Variants of a minibinder against a bacterial EVE domain-containing protein

The target was a bacterial EVE domain-containing protein, possibly a single domain of a longer chain. Its binding site combined a helical stretch with nearby strand and loop residues.

Target sequence: MSHWIKIDIKENWRTGLKHSPPLAAVSEKDRPLYLAARPGDILWFYAIRPVRGVVGFAKIAKKYKDEKKLIFIPELRTRKVLFPLRFRLEDIHAGDSKTWTDNHINIGDFKLDWTVNFQPLLDDHSKKLIKRSEKQFDMDFLTLKEYMNSAA

Starting minibinder, 76 residues: EEPLEFKSQEQMALFIKIYGKLFDELLKISGDPKLVYAVLAAYFRKAFKEGTLNEDIDFEELLEELKEEAKRRMAQ

The helical stretch of the target offered charged Glu28, Lys29 and Arg31 beside nonpolar Pro32, Leu33, Leu35 and Ala36. A neighbouring patch ran from Asp113 to Leu122. The binder met this surface with its N-terminal loop and first two helices. Every effect reported here came from a calculated assessment of a predicted interface, so neither structures nor outcomes were measured.

The first design changed lysine 21 to arginine and alanine 70 to valine in the binder, and the calculation favored it over the start. Lys21, in helix 1, had made no lasting contact with the target, whereas Arg21 just grazed target Thr115. Position 70, in helix 3, had no steady partner on the target before or after, and binder Glu1 stopped packing against target Arg31. These contacts did not explain the gain, and neither edit could be credited alone. Both were carried into the working design, the best so far and the basis of each next comparison.

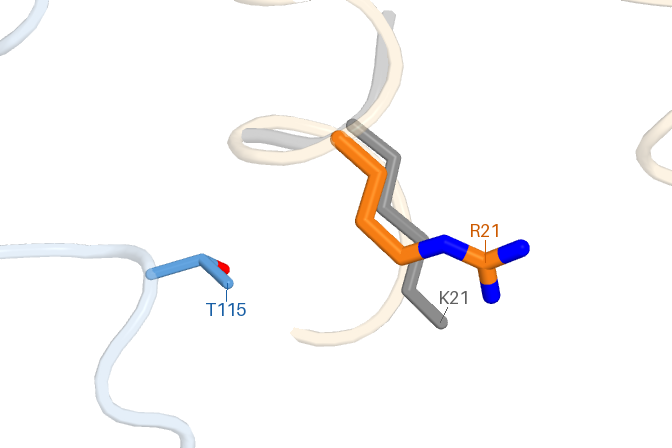
Lysine 21 to arginine near target Thr115, with the old side chain gray, the new one orange and the target's residues blue. These views use one predicted model apiece and draw its polar contacts as dashes; a bond that most other predictions lack is treated as absent in the text.

Glutamate 1 to phenylalanine, together with proline 33 to histidine, was strongly disfavored by the calculation. Binder Glu1, at the tip of the N-terminal loop, had rested against target Leu35, and binder Pro33, in helix 2, against target Glu28. The variant could not be placed reliably on the target, leaving no new contacts to interpret. Either aromatic ring may have fitted poorly, and neither was kept.

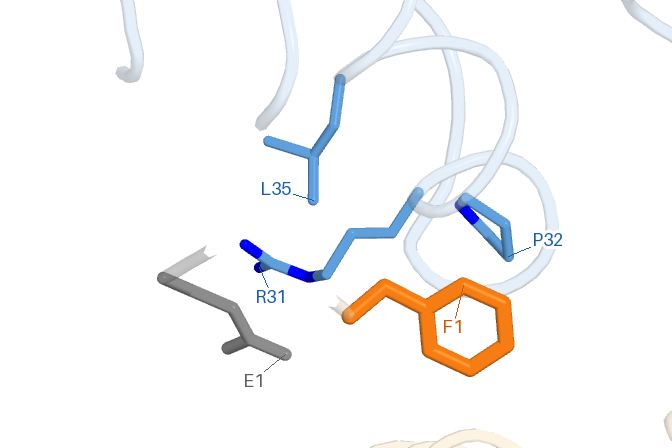
Glutamate 1 to phenylalanine, overlaid on the earlier design's pose, with target Arg31, Pro32 and Leu35.

The next design combined proline 3 to glutamine with isoleucine 16 to tyrosine, and was expected to reduce affinity greatly. Pro3, in the binder's loop, had lain against target Leu35, and Ile16, in helix 1, against target Val116 and Pro120. No trustworthy arrangement emerged for the variant. Both edits put a longer, more polar side chain at a nonpolar contact, a plausible cost that could not be divided between them.

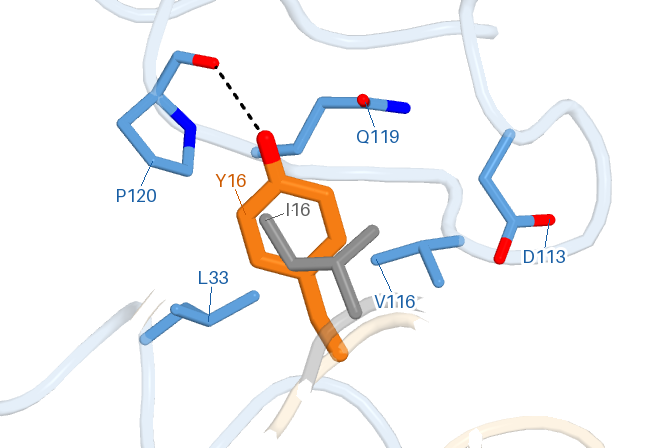
Isoleucine 16 to tyrosine among target Leu33, Asp113, Val116, Gln119 and Pro120.

Changing phenylalanine 15 to valine was heavily disfavored by the calculation. From helix 1, the Phe15 ring had covered target Pro32 and Leu33, while Val15 only brushed Pro32. Binder Met12 now reached Leu33, but binder Phe6 lost it. The binder's Tyr19 also lost its hydrogen bond to the backbone of target Lys29, and its Lys34 no longer leaned on target Glu28. Valine was probably too short to fill this nonpolar patch, unsettling the contacts around it.

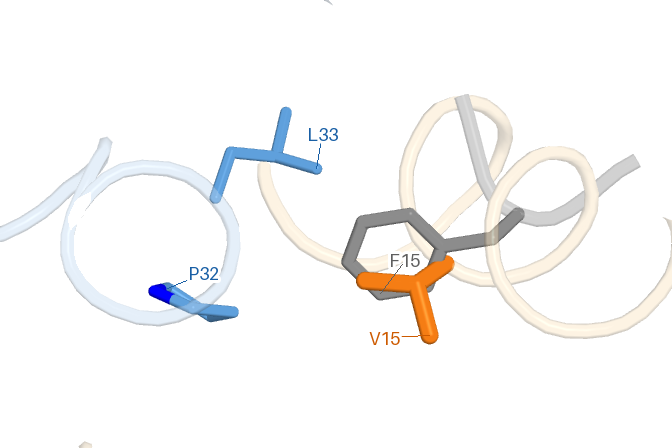
Phenylalanine 15 to valine beside target Pro32 and Leu33.

With aspartate 24 to asparagine and lysine 34 to threonine, a large reduction in affinity was expected. Binder Asp24, in helix 1, had formed a salt bridge with target Lys29, which neutral Asn24 replaced with a hydrogen bond. Binder Lys34, in helix 2, had lain along target Glu28, which the shorter Thr34 scarcely reached. Each edit removed a charge complementary to this part of the target, so either or both may have been responsible. The working design stayed as it was.

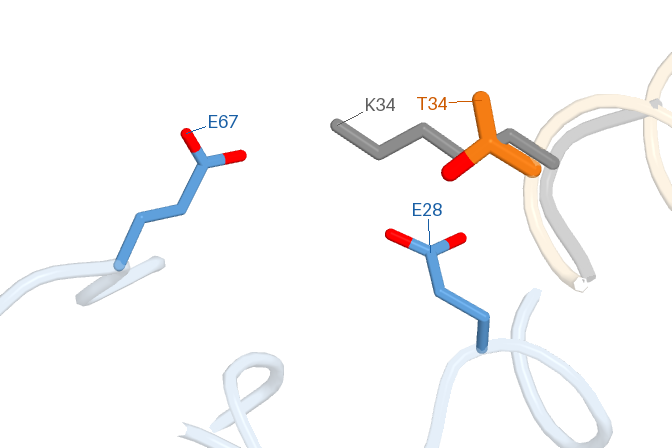
Lysine 34 to threonine with target Glu28 and Glu67.

Methionine 12 to valine was expected to enhance affinity. In helix 1, both the old and new side chains sat against target Pro120, so no change of partner accounted for the result. One possible reason was that compact valine had less flexibility to give up on binding than methionine. Val12 joined the working design.

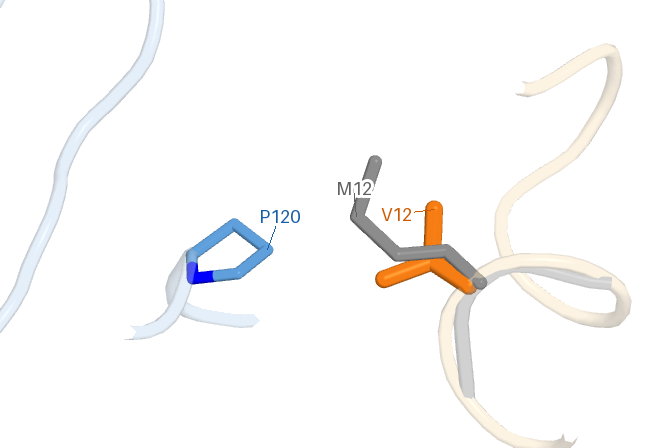
Methionine 12 to valine next to target Pro120.

The following design changed leucine 53 to phenylalanine, and the calculation favored it strongly. This position lay in a binder loop, where neither side chain kept contact with the target. Elsewhere, binder Pro3 gained a contact with target Ala36. The larger ring may have adjusted the binder's own packing and thus how its N-terminal loop was presented, although the contacts did not establish this. Phe53 was carried forward.

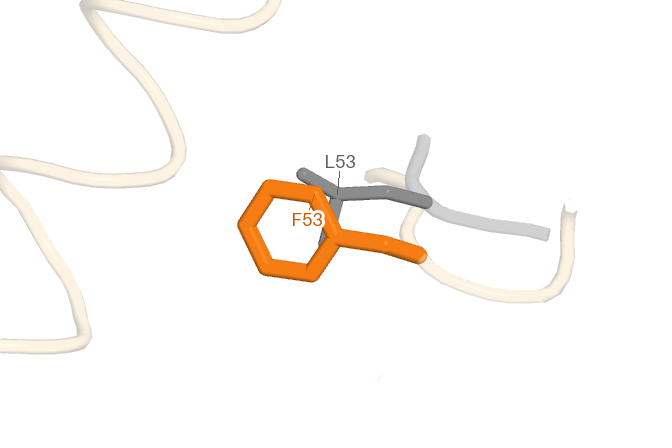
Leucine 53 to phenylalanine, with no target residue near enough to draw.

Tyrosine 19 to tryptophan was disfavored by the calculation. Tyr19, in helix 1, had hydrogen bonded to the backbone of target Lys29 while nestling against Lys29 and Pro32. Trp19 kept the hydrogen bond and the Pro32 contact but lost the packing with Lys29. Binder Gln9 also lost a contact it had by then made with target Leu122. The hydrogen bond alone seemed insufficient, with the smaller tyrosine ring fitting the surface better.

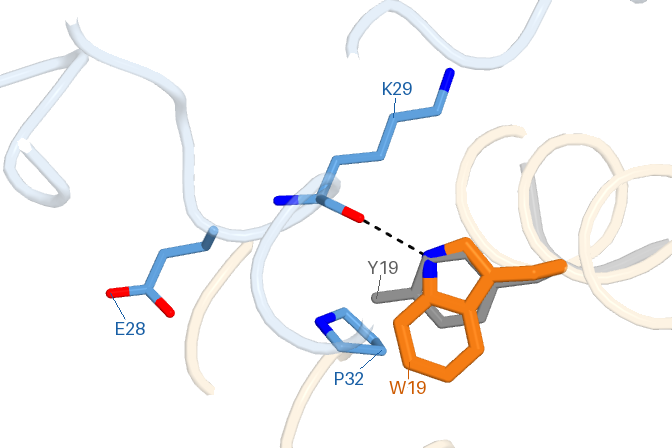
Tyrosine 19 to tryptophan with target Glu28, Lys29 and Pro32.

For phenylalanine 15 to arginine, the expected result was a steep fall in affinity. The binder adopted a different pose, in which Arg15 only skimmed target Thr115 and Val116, away from the Pro32 and Leu33 patch that Phe15 had covered. A charged group is costly to bury against nonpolar residues. Taken with the valine variant, this suggested that position 15 needed both bulk and hydrophobicity.

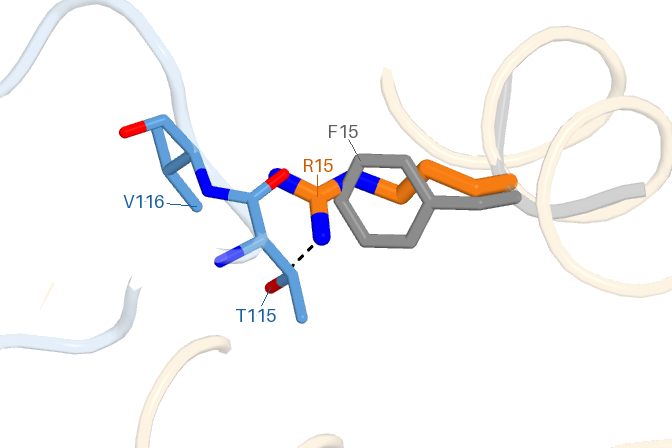
Phenylalanine 15 to arginine near target Thr115 and Val116, with the old binder overlaid on the new pose.

Changing phenylalanine 6 to leucine was strongly disfavored by the calculation. Phe6 had reached from the N-terminal loop to target Leu33, whereas Leu6 found no consistent partner on the target. Binder Ile16 also lost contact with target Asp113. Because leucine is nonpolar too, the loss probably reflected the reach or flat shape of the ring.

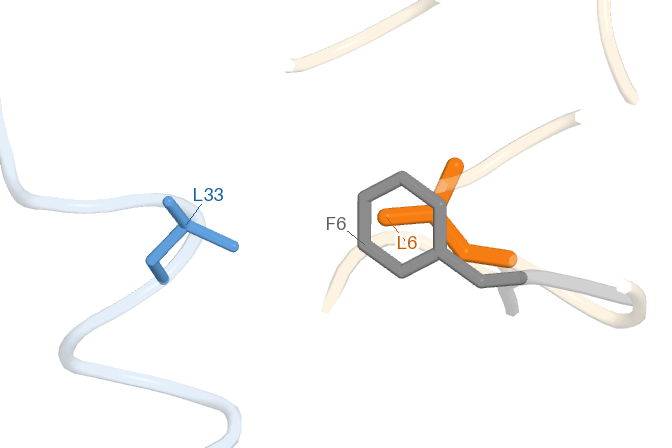
Phenylalanine 6 to leucine beside target Leu33.

Isoleucine 16 to leucine was expected to reduce affinity. In the working design, Ile16 lay against target Asp113, Val116 and Gln119. Leu16 retained Val116 and Gln119 but not Asp113, and binder Val12 came away from target Pro120. Since the side chains are equal in size, the position of the branch appeared to matter in seating helix 1. Ile16 was retained.

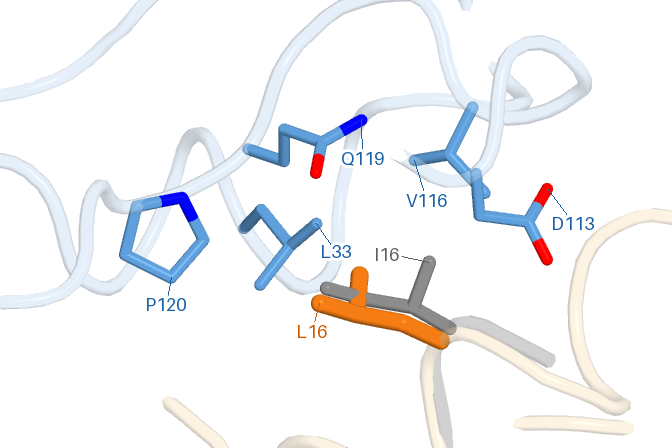
Isoleucine 16 to leucine among target Leu33, Asp113, Val116, Gln119 and Pro120.

Another design changed aspartate 24 to tyrosine, which the calculation disfavored by a wide margin. Asp24 had paired with the positive charge of target Lys29, and with tyrosine in its place the binder's position became uncertain. Lost charge, added bulk or both could have been the cause. The result was consistent with the earlier design containing Asn24, which also lacked an acid here.

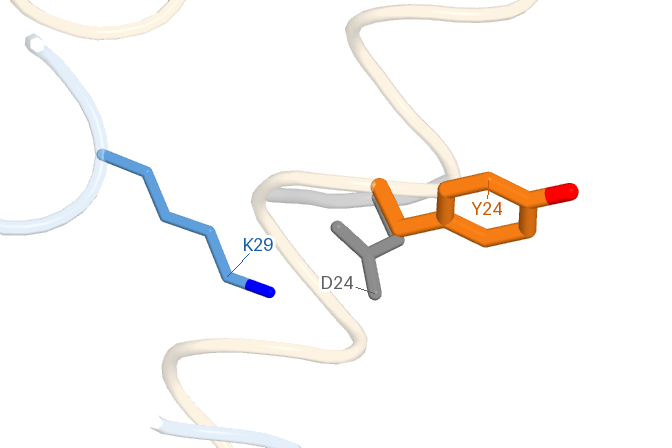
Aspartate 24 to tyrosine, overlaid on the earlier design's pose, with target Lys29.

Glutamine 9 to leucine, paired with arginine 21 to histidine, was expected to reduce affinity sharply. Both positions lay in helix 1. Gln9 had rested on target Leu122, and Leu9 did not hold that contact despite being more hydrophobic. Neither Arg21 at this stage nor His21 engaged the target steadily. The visible loss was at position 9, but an indirect effect from position 21 could not be excluded. Both edits were dropped.

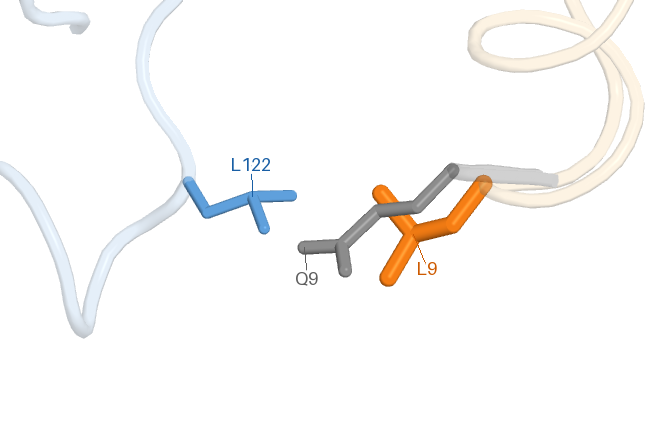
Glutamine 9 to leucine near target Leu122.

On changing glutamate 1 to alanine, the calculation strongly disfavored the design. In the working design, Glu1 formed a salt bridge with target Arg31 and lay against Leu35. Ala1 lost the bridge and made only glancing contact with Leu35. Binder Pro3 also left target Ala36, although binder Ile16 gained target Pro120. The long acidic side chain probably helped tether the loop, a reading that also fitted the earlier design containing Phe1.

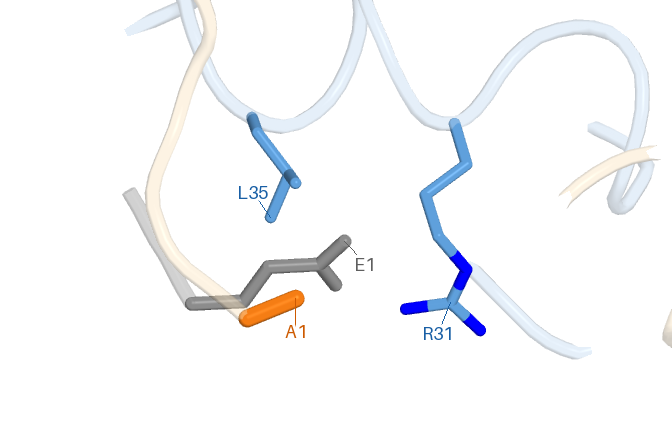
Glutamate 1 to alanine with target Arg31 and Leu35.

Phenylalanine 6 to asparagine brought a large expected loss of affinity. Where Phe6 had covered target Leu33, the variant gave no dependable pose from which to read contacts. A small polar amide is a poor partner for leucine. Together with the Leu6 variant, this pointed to a preference for a large aromatic side chain, and Phe6 stayed.

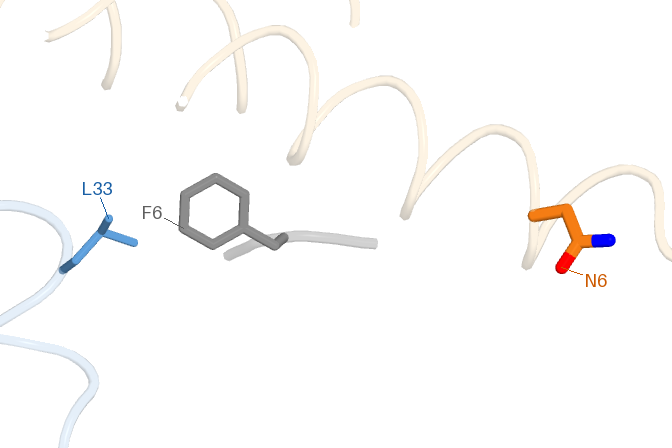
Phenylalanine 6 to asparagine, overlaid on the earlier design's pose, with target Leu33.

Glutamate 2 to lysine left the expected affinity essentially unchanged. Both side chains, in the N-terminal loop, had only marginal contact with target Leu35. Unlike its neighbour Glu1, Glu2 formed no salt bridge with the target, which may explain why reversing its charge mattered so little. The edit was not carried forward.

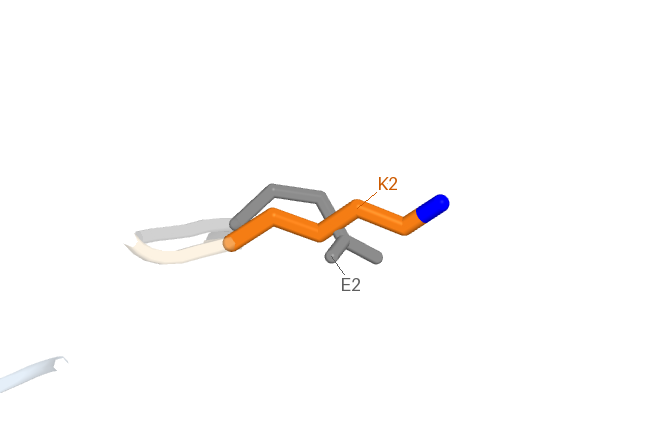
Glutamate 2 to lysine, with no target residue near enough to draw.

The best design overall carried methionine 12 to valine, lysine 21 to arginine, leucine 53 to phenylalanine and alanine 70 to valine. The calculation favored it strongly over the start, and its interface was predicted with confidence.

Final sequence: EEPLEFKSQEQVALFIKIYGRLFDELLKISGDPKLVYAVLAAYFRKAFKEGTFNEDIDFEELLEELKEEVKRRMAQ

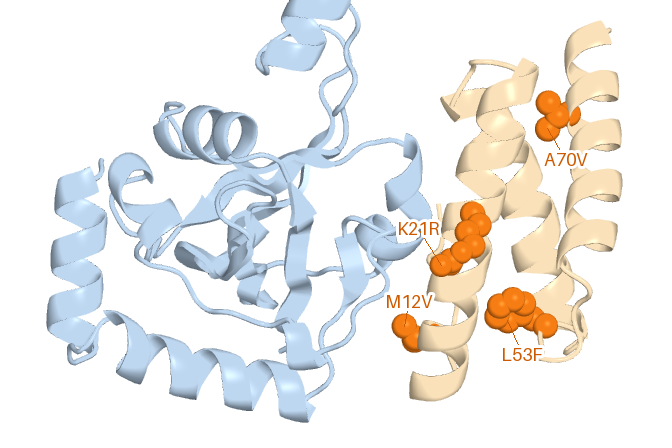
The whole final complex, with the target pale blue, the binder pale orange and the side chains that differ from the start as orange spheres.

For this target, the predictions favored an aromatic centre on the binder: Phe15 over target Pro32 and Leu33, Phe6 on Leu33, and Tyr19 against Lys29 and Pro32 with a hydrogen bond to the Lys29 backbone. Beside it, they favored beta-branched side chains, with Val12 on target Pro120 and Ile16 among target Asp113, Val116 and Gln119. At the edges they favored acids, Glu1 for target Arg31 and Asp24 for target Lys29. Binder Gln9 on target Leu122, Pro33 on target Glu28, and Lys34 between target Glu28 and Glu67 also seemed worth keeping, though each was edited only in a pair. Binder Phe23 and Tyr37 lay against the target's helical stretch but were never varied.

The predictions argued against shrinking Phe6 or Phe15 or making them polar, enlarging Tyr19, moving the branch of Ile16, and removing the paired charges. They tolerated a charge reversal at binder position 2 and strongly favored phenylalanine at position 53, so residues away from the interface also deserved attention.